# Varying a nanobody against Ubiquitin-related modifier 1

The target is Ubiquitin-related modifier 1: MTELNITLQFSGGMELLFDKQIEIKTSIPSEINGVKTTMKELIEFVKDKHLKERPELFVDGDTVRPGILVLINDADWELEGELEYEVAEGDKIVFISTLHGG

The starting nanobody, numbered sequentially rather than by an antibody scheme: EVQLLESGGGEVQPGGSLRLSCAASGFTLSDALMSWYRQAPGKQREWVSYITPGGETGYAESVKGRFTISRDNAKNTLYLQMSSLRAEDTAVYYCAKPNPYGRRYPGPGGRYVWGQGTLVTVKP

Computed backbone of the complex, before any changes:
């Protein structure tokens, strides 16, 4: 099994960048080029596969734009290692922000 | 200039209720994503709840059904109504606002403006 089944959720207006989808159930490879998939790879995957517009409102470099709250299974990703968190089967990843910078 | 001041903490019996307040200044609270966090002795700060400008809310599983986040825009004040309190809810509670202009420093608190916190003690 090389795929992880995950749930992406968007709130605070973030869903507008994803064709108004509040929730996307999707899968992602467990490894990319022999390296375990982390949130860094997940964010790029979300940008490349699901983001519909305005990538500057979602990403800043290889991470999310400042001011976006990221929750992994109801825990702030800051407590889970942020970009280095290894994505696991069944993970729920929530991205929350205001599109006007609040 | 952005400041947050929590109040309303205290001692309470198990099963009791408290309402925490967070007075905001230097910004319009209803324009911001606002959150509550808590930190129990010897533990890392953990997320509790959020409310978006549009009024969408979310809660950590450990508090769902017992805590309610709300705000009073006229008073520029955020609230956390806590009920059915348990010993594991004992913690210093903080309100927080994302700080996109101040996130240059890594680590907890670098991405947020925090209040000073208010202590909630649920007696054993």
């Amino acid at each position: 099994m090389t795929e992880l089944n995950i749930t992406l959720q968007f709130s605070g207006g973030m869903e507008l960048l994803f064709d108004k989808q509040i929730e996307i159930k999707t899968s992602i490879p467990s490894e990319i080029n022999g390296v375990k998939t982390t949130m860094k790879e997940l964010i790029e995957f979300v940008k490349d596969k699901h983001l519909k517009e305005r990538p500057e409102l979602f990403v800043d470099g290889d991470t999310v734009r400042p001011g976006i709250l990221v929750l992994i299974n109801d825990a702030d990703w800051e407590l889970e290692g942020e970009l280095e968190y290894e994505v696991a089967e069944g993970d729920k990843i929530v991205f929350i922000s205001t599109l006007h910078g609040g | 200039e952005v400041q947050l001041l929590e109040s309303g903490g205290g001692e309470v019996q198990p099963g009791g209720s408290l309402r925490l307040s967070c007075a905001a200044s230097g910004f319009t609270l209803s324009d911001a994503l606002m959150s509550w966090y808590r930190q129990a002795p010897g533990k890392q700060r953990e997320w509790v709840s959020y409310i978006t400008p549009g009024g969408e809310t979310g809660y950590a599983e450990s508090v769902k059904g017992r805590f309610t986040i709300s705000r009073d825009n006229a008073k520029n004040t955020l609230y956390l109504q806590m009920s059915s309190l348990r010993a594991e809810d004992t913690a210093v509670y903080y309100c927080a606002k994302p700080n996109p202009y101040g996130r240059r420093y890594p680590g907890p608190g670098g991405r947020y403006v925090w209040g000073q916190g208010t202590l909630v003690t649920v007696k054993p």

All structures and outcomes here come from computational prediction, not from laboratory measurement.

## 1. E56Y

In the starting design, our first baseline, E56 of CDR2 hydrogen-bonds to the target's S11 and G12 backbone, close to the similarly charged E15. Assuming the binder acquires E56Y, the complex is predicted to be less stable.

The variant cannot be placed reliably on the target, and the baseline stays. Glutamate's hydrogen bonds may be worth more than relief from the nearby negative charge.

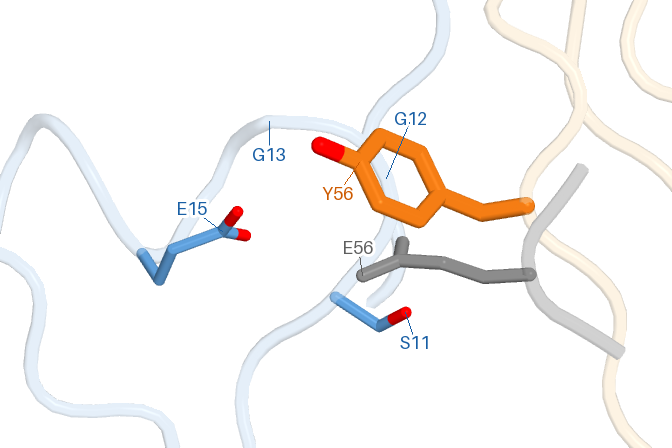
E56Y near target S11, G12, G13 and E15, with the old side chain gray, the new one orange and target residues blue. In every panel, a dashed line is a polar contact in that particular model; the text goes by what most predictions agree on, which may be fewer bonds.

## 2. G109L

G109 in CDR3 only grazes target E78. According to the prediction, the G109L variant binds better than the baseline, and it becomes the new one.

Leucine rests against target D76 and L79 and makes a backbone hydrogen bond to E78. Elsewhere, binder R111 gains a salt bridge to target E78, while binder Y50 trades contact with target L69 for a hydrogen bond to S11. The added side chain probably covers surface that glycine leaves bare.

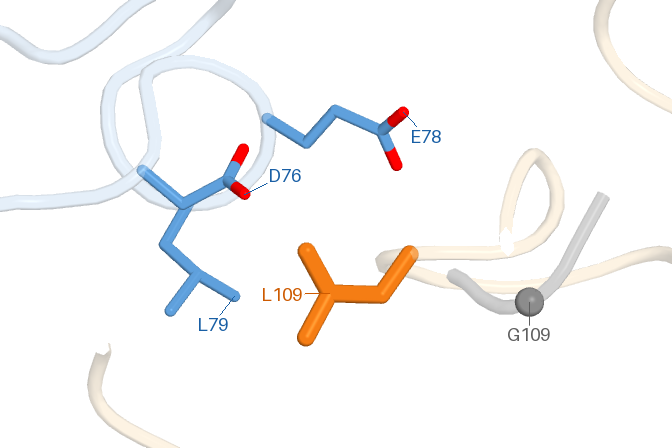
G109L beside target D76, E78 and L79.

## 3. N99L

N99 in CDR3 has no consistent partner on the target. The predicted effect of N99L is that binding gets neither stronger nor weaker, so it is not kept.

Leucine finds no partner either, although binder R104 gains a salt bridge to target E78. A hydrophobic side chain presumably offers little without a surface to bury against.

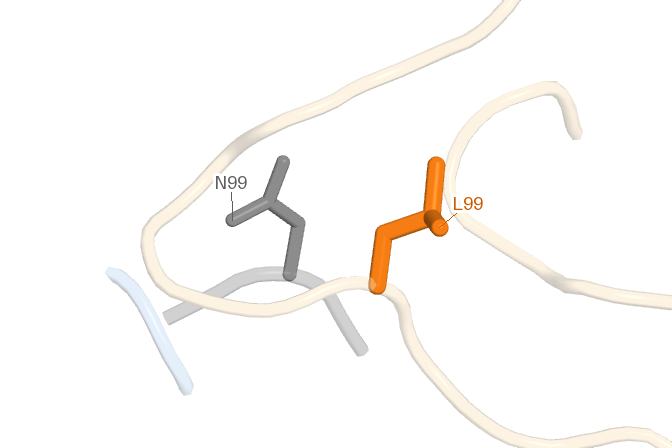
N99L, with no target residue near enough to draw.

## 4. L109H

Binder L109 lies against target D76 and L79, with a backbone hydrogen bond to E78. With L109H, the complex is expected to be less stable, and leucine stays.

Histidine keeps the backbone bond but loses the packing. Binder E61 also loses a backbone hydrogen bond to target D74, and binder Y112 its packing against target D76. A flat, polar ring seems to fit this patch less well than a branched hydrocarbon.

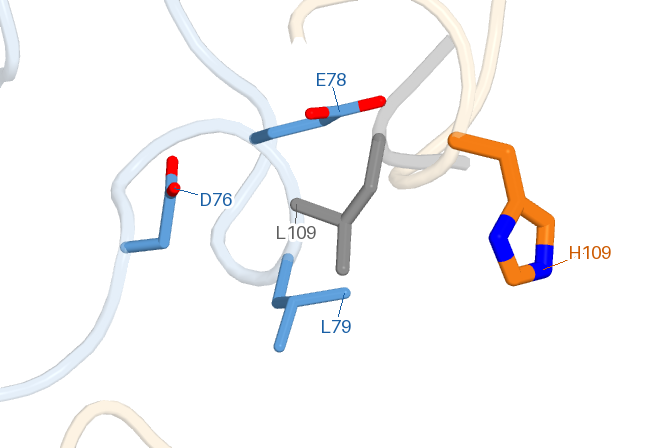
L109H beside target D76, E78 and L79.

## 5. E56K

This substitution reverses the charge of binder E56, which bonds to target S11 and G12 near E15. The E56K variant is predicted to bind worse than the baseline and is set aside.

Lysine merely brushes target S11 and I22. CDR3 contacts shift too: P98 and P100 gain some, while R111 and Y112 lose some. Since tyrosine also fares worse here, glutamate's ability to accept hydrogen bonds probably outweighs its repulsion from target E15.

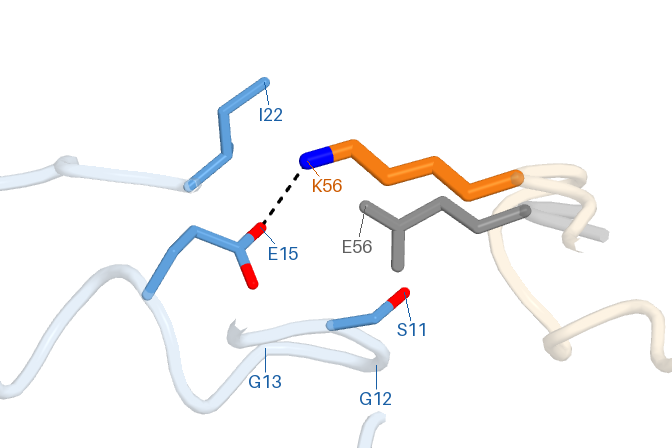
E56K with target S11, G12, G13, E15 and I22.

## 6. P100S

P100 in CDR3 makes only glancing contact with target P66 and G67. The computed effect of P100S is stronger binding, so it joins G109L in the baseline.

Serine has no persistent contact with the target, so the contacts do not explain the gain. One possibility is that removing proline's ring lets the loop adopt a less strained shape.

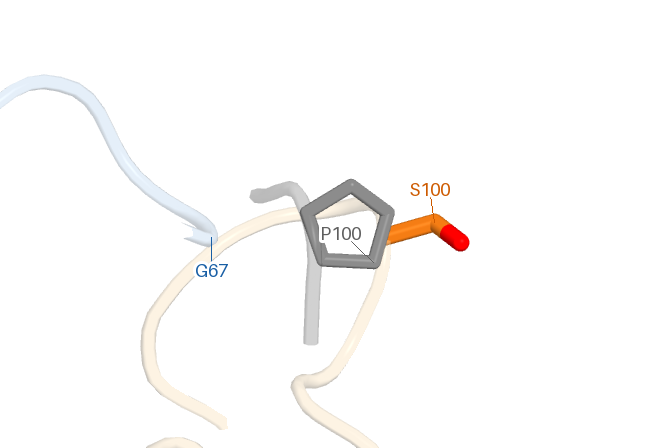
P100S near target G67.

## 7. G54D

G54 in CDR2 makes no lasting contact with the target. Assuming the binder acquires G54D, the modelled complex will be less stable, so glycine remains.

Aspartate just reaches target H100, while packing is lost between binder Y37 and target D76 and between binder P98 and target G67. The loop may need glycine's flexibility or small size for the binder to sit properly.

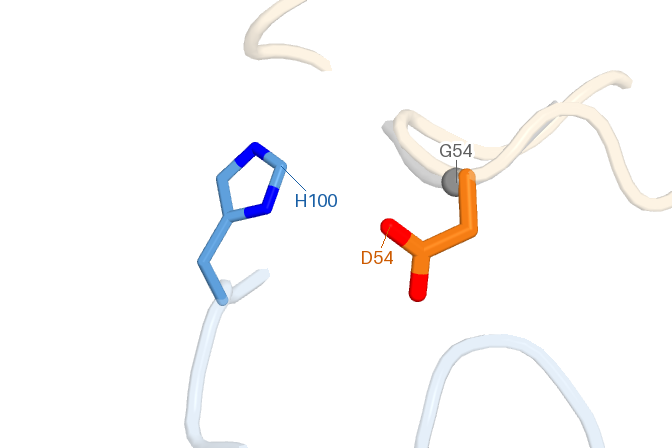
G54D near target H100.

## 8. Y50M

Y50 in CDR2 lies against the hydrophobic target strand residues L71 and I96. According to the prediction, the Y50M variant binds far worse than the baseline, and it is dropped.

No dependable arrangement of the complex emerges. Methionine is hydrophobic, but its flexible chain probably cannot replace tyrosine's broad ring, and it lacks the hydroxyl that can bond to target S11.

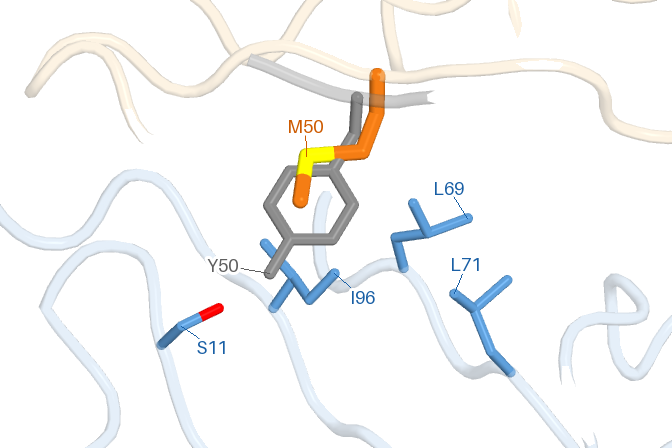
Y50M with target S11, L69, L71 and I96.

## 9. R111L

R111 in CDR3 lies along target E78 and forms salt bridges with both E78 and E82. The expected effect of R111L is much weaker binding, so arginine stays.

Leucine retains only a faint contact with target E78. The likely cost is the loss of a long, positively charged side chain facing an acidic surface.

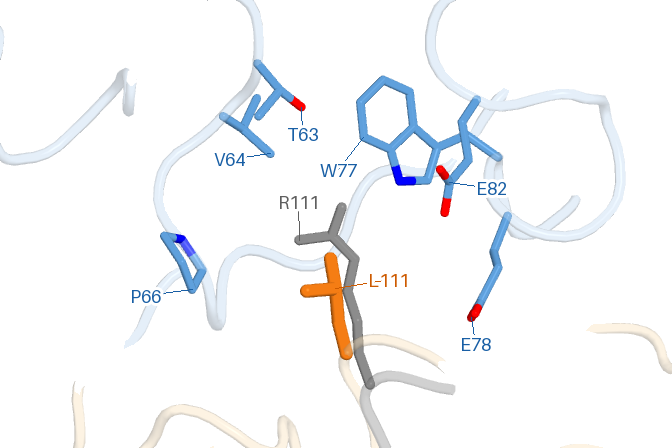
R111L with target T63, V64, P66, W77, E78 and E82.

## 10. Y112F

Y112 in CDR3 sits against target L69 and D76 and hydrogen-bonds to D76. If Y112F removes its hydroxyl, the complex is predicted to be less stable, and the baseline is unchanged.

Phenylalanine only skims those two residues, and binder Y37 and P98 lose their packing against target D76 and G67, respectively. The ring's polar group appears to help seat this part of the binder.

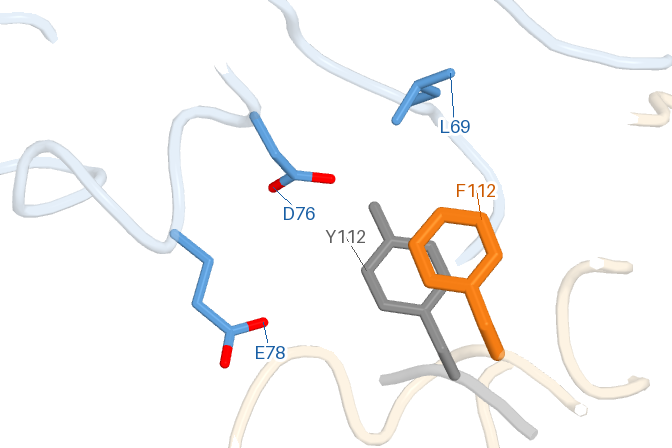
Y112F beside target L69, D76 and E78.

## 11. Y112H

The same binder tyrosine, in contact with target L69 and bonded to D76, now gives way to histidine. The Y112H variant is predicted to bind better than the baseline and is carried forward.

Histidine touches target L69, D76 and E78 only lightly, and binder R111 loses its salt bridge to E78, so the contacts leave the gain unexplained. A compact ring that, unlike phenylalanine, can still form hydrogen bonds may suit these acidic surroundings.

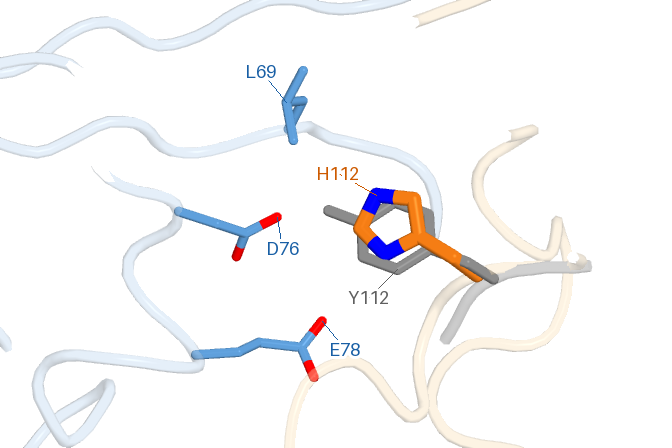
Y112H beside target L69, D76 and E78.

## 12. L33Y

L33 in CDR1 nestles against target L69 and I96. The predicted effect of L33Y is that binding gets much weaker, so leucine is retained.

The variant's position on the target is too uncertain to read contacts from. Tyrosine may be too bulky, or too polar at its tip, for the hydrophobic space that leucine occupies.

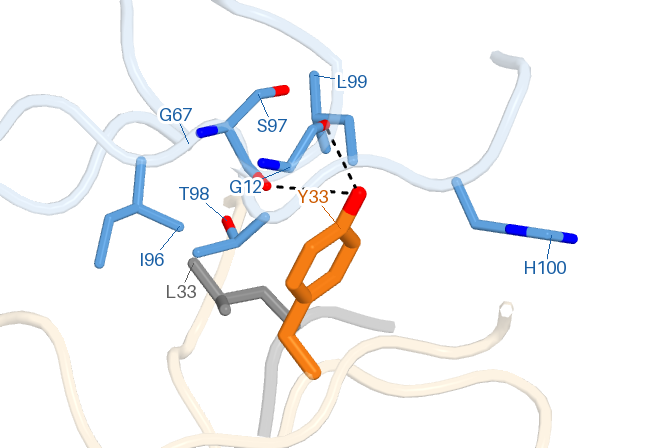
L33Y with target G12, G67 and I96 through H100.

## 13. Y50R+G107T

In the current baseline, Y50 of CDR2 contacts target S11 and I96 and hydrogen-bonds to S11, while G107 of CDR3 grazes target E78. Assuming the binder acquires Y50R+G107T, the complex is expected to be far less stable. Neither substitution is kept.

There is no trustworthy placement, and the two effects cannot be separated. A charge against hydrophobic strand residues is a plausible problem, consistent with the sensitivity seen in Y50M, but G107T may also contribute.

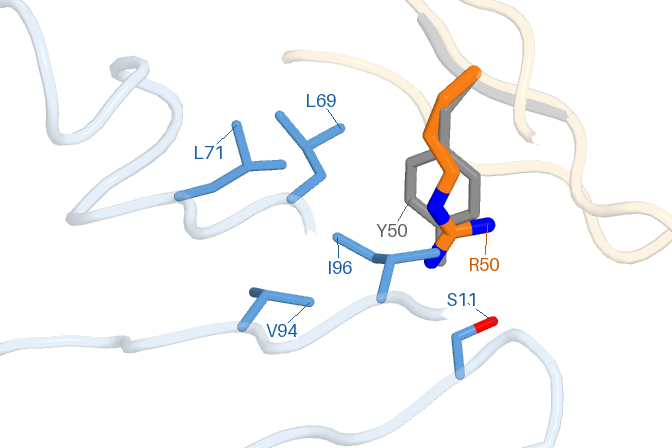
Y50R with target S11, L69, L71, V94 and I96, the variant superimposed on the earlier design's pose.

## 14. H112I

Binder H112 sits at the edge of contact with target L69, D76 and E78. According to the prediction, the H112I variant binds far worse than the baseline, so histidine stays.

The complex has no reliable modelled geometry. Taken together, the variants at this position suggest a preference for a polar ring: histidine and tyrosine supply one, phenylalanine supplies only the ring, and isoleucine is neither flat nor polar.

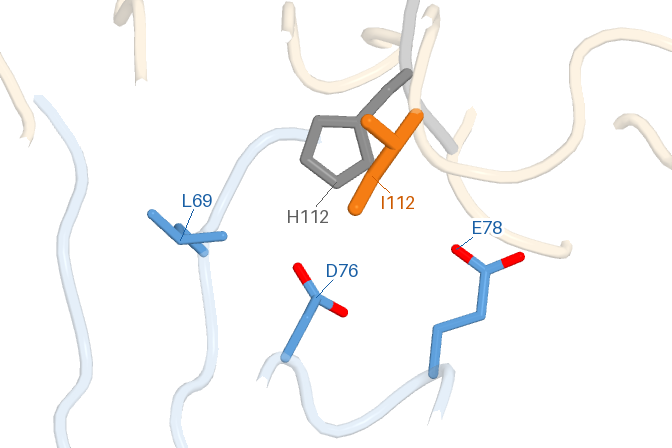
H112I beside target L69, D76 and E78.

## 15. R111Y

Binder R111 now leans on target E78 and forms a salt bridge with E82. The computed effect of R111Y is much weaker binding, and the variant is discarded.

Tyrosine makes no sustained contact with the target. With both an aliphatic and an aromatic replacement faring badly, arginine's charge and reach probably matter more than bulk alone.

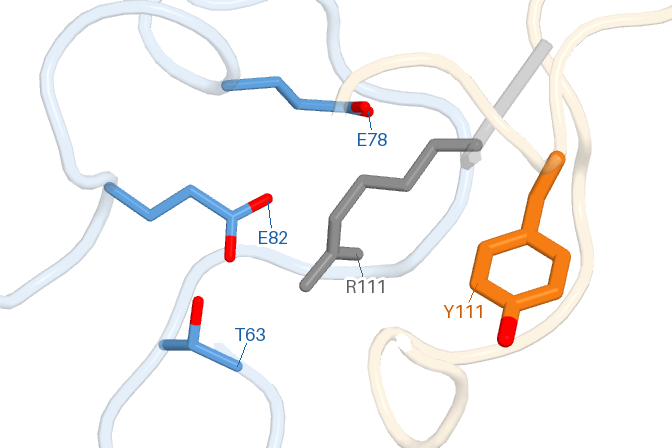
R111Y with target T63, E78 and E82.

## 16. L109G

Binder L109 still covers target D76 and L79 and makes a backbone hydrogen bond to E78. If L109G restores the starting residue, the complex is predicted to be less stable, so leucine remains.

Glycine scarcely reaches target E78, and neighboring binder G110 loses its own backbone hydrogen bond to that residue. This mirrors variant 2 and suggests that leucine's packing still matters with P100S and Y112H present.

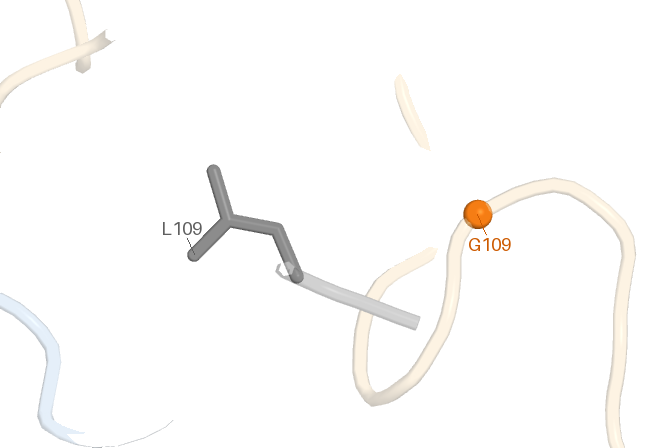
L109G, with the old binder superimposed on the new pose and no target residue near enough to draw.

## 17. Y101D+R103I

In CDR3, Y101 brushes target P66, while R103 forms salt bridges with target E78 and E82. The Y101D+R103I variant is predicted to bind better than the baseline, and both substitutions are kept.

Neither new residue holds a contact with the target. Binder H112, however, gains hydrogen bonds to target D76 and E78, while binder L109 loses its backbone bond to E78. The loop may resettle in a way that more than repays the lost salt bridges, but neither substitution can be credited alone.

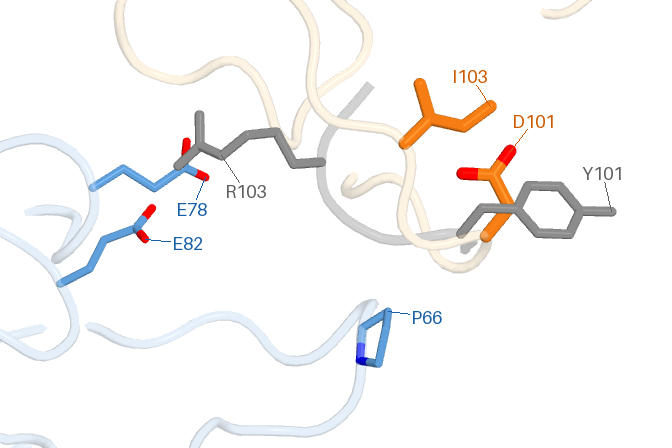
Y101D+R103I with target P66, E78 and E82.

## The resulting design

The best design in the series carries P100S+Y101D+R103I+G109L+Y112H. It is predicted to bind far better than the start, with a confidently modelled interface.

Its sequence is: EVQLLESGGGEVQPGGSLRLSCAASGFTLSDALMSWYRQAPGKQREWVSYITPGGETGYAESVKGRFTISRDNAKNTLYLQMSSLRAEDTAVYYCAKPNSDGIRYPGPLGRHVWGQGTLVTVKP

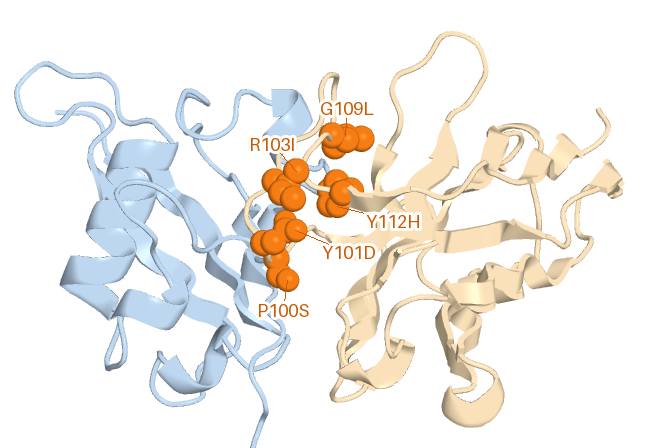
The whole final complex, with the target pale blue, the binder pale orange and side chains that differ from the start as orange spheres.

## What the predictions favor against this target

On the target's hydrophobic strands, around L69, L71 and I96, the predictions favor leucine at binder position 33 and tyrosine at 50. Shape appears to matter as much as hydrophobicity, since both L33Y and Y50M are very costly. Binder framework residues extend this surface, W47 against target L71 and D74 and Y37 against D76, though no variant tests them.

At the target's acidic patch of D76, E78 and E82, the favored CDR3 has arginine at 111 for a salt bridge, a polar ring at 112, preferably histidine, and leucine at 109 to reach target L79. Not every salt bridge is essential: binder R103 can go, at least alongside Y101D. Loop residues with little direct contact also deserve attention, as P100S shows.

In CDR2, the predictions favor glycine at 54 and a hydrogen-bonding glutamate at 56, despite nearby target E15. They argue against reversing that charge merely to complement a neighbor, and equally against crowding position 33, removing the ring at 50, or putting uncharged side chains at 111 or nonpolar ones at 112.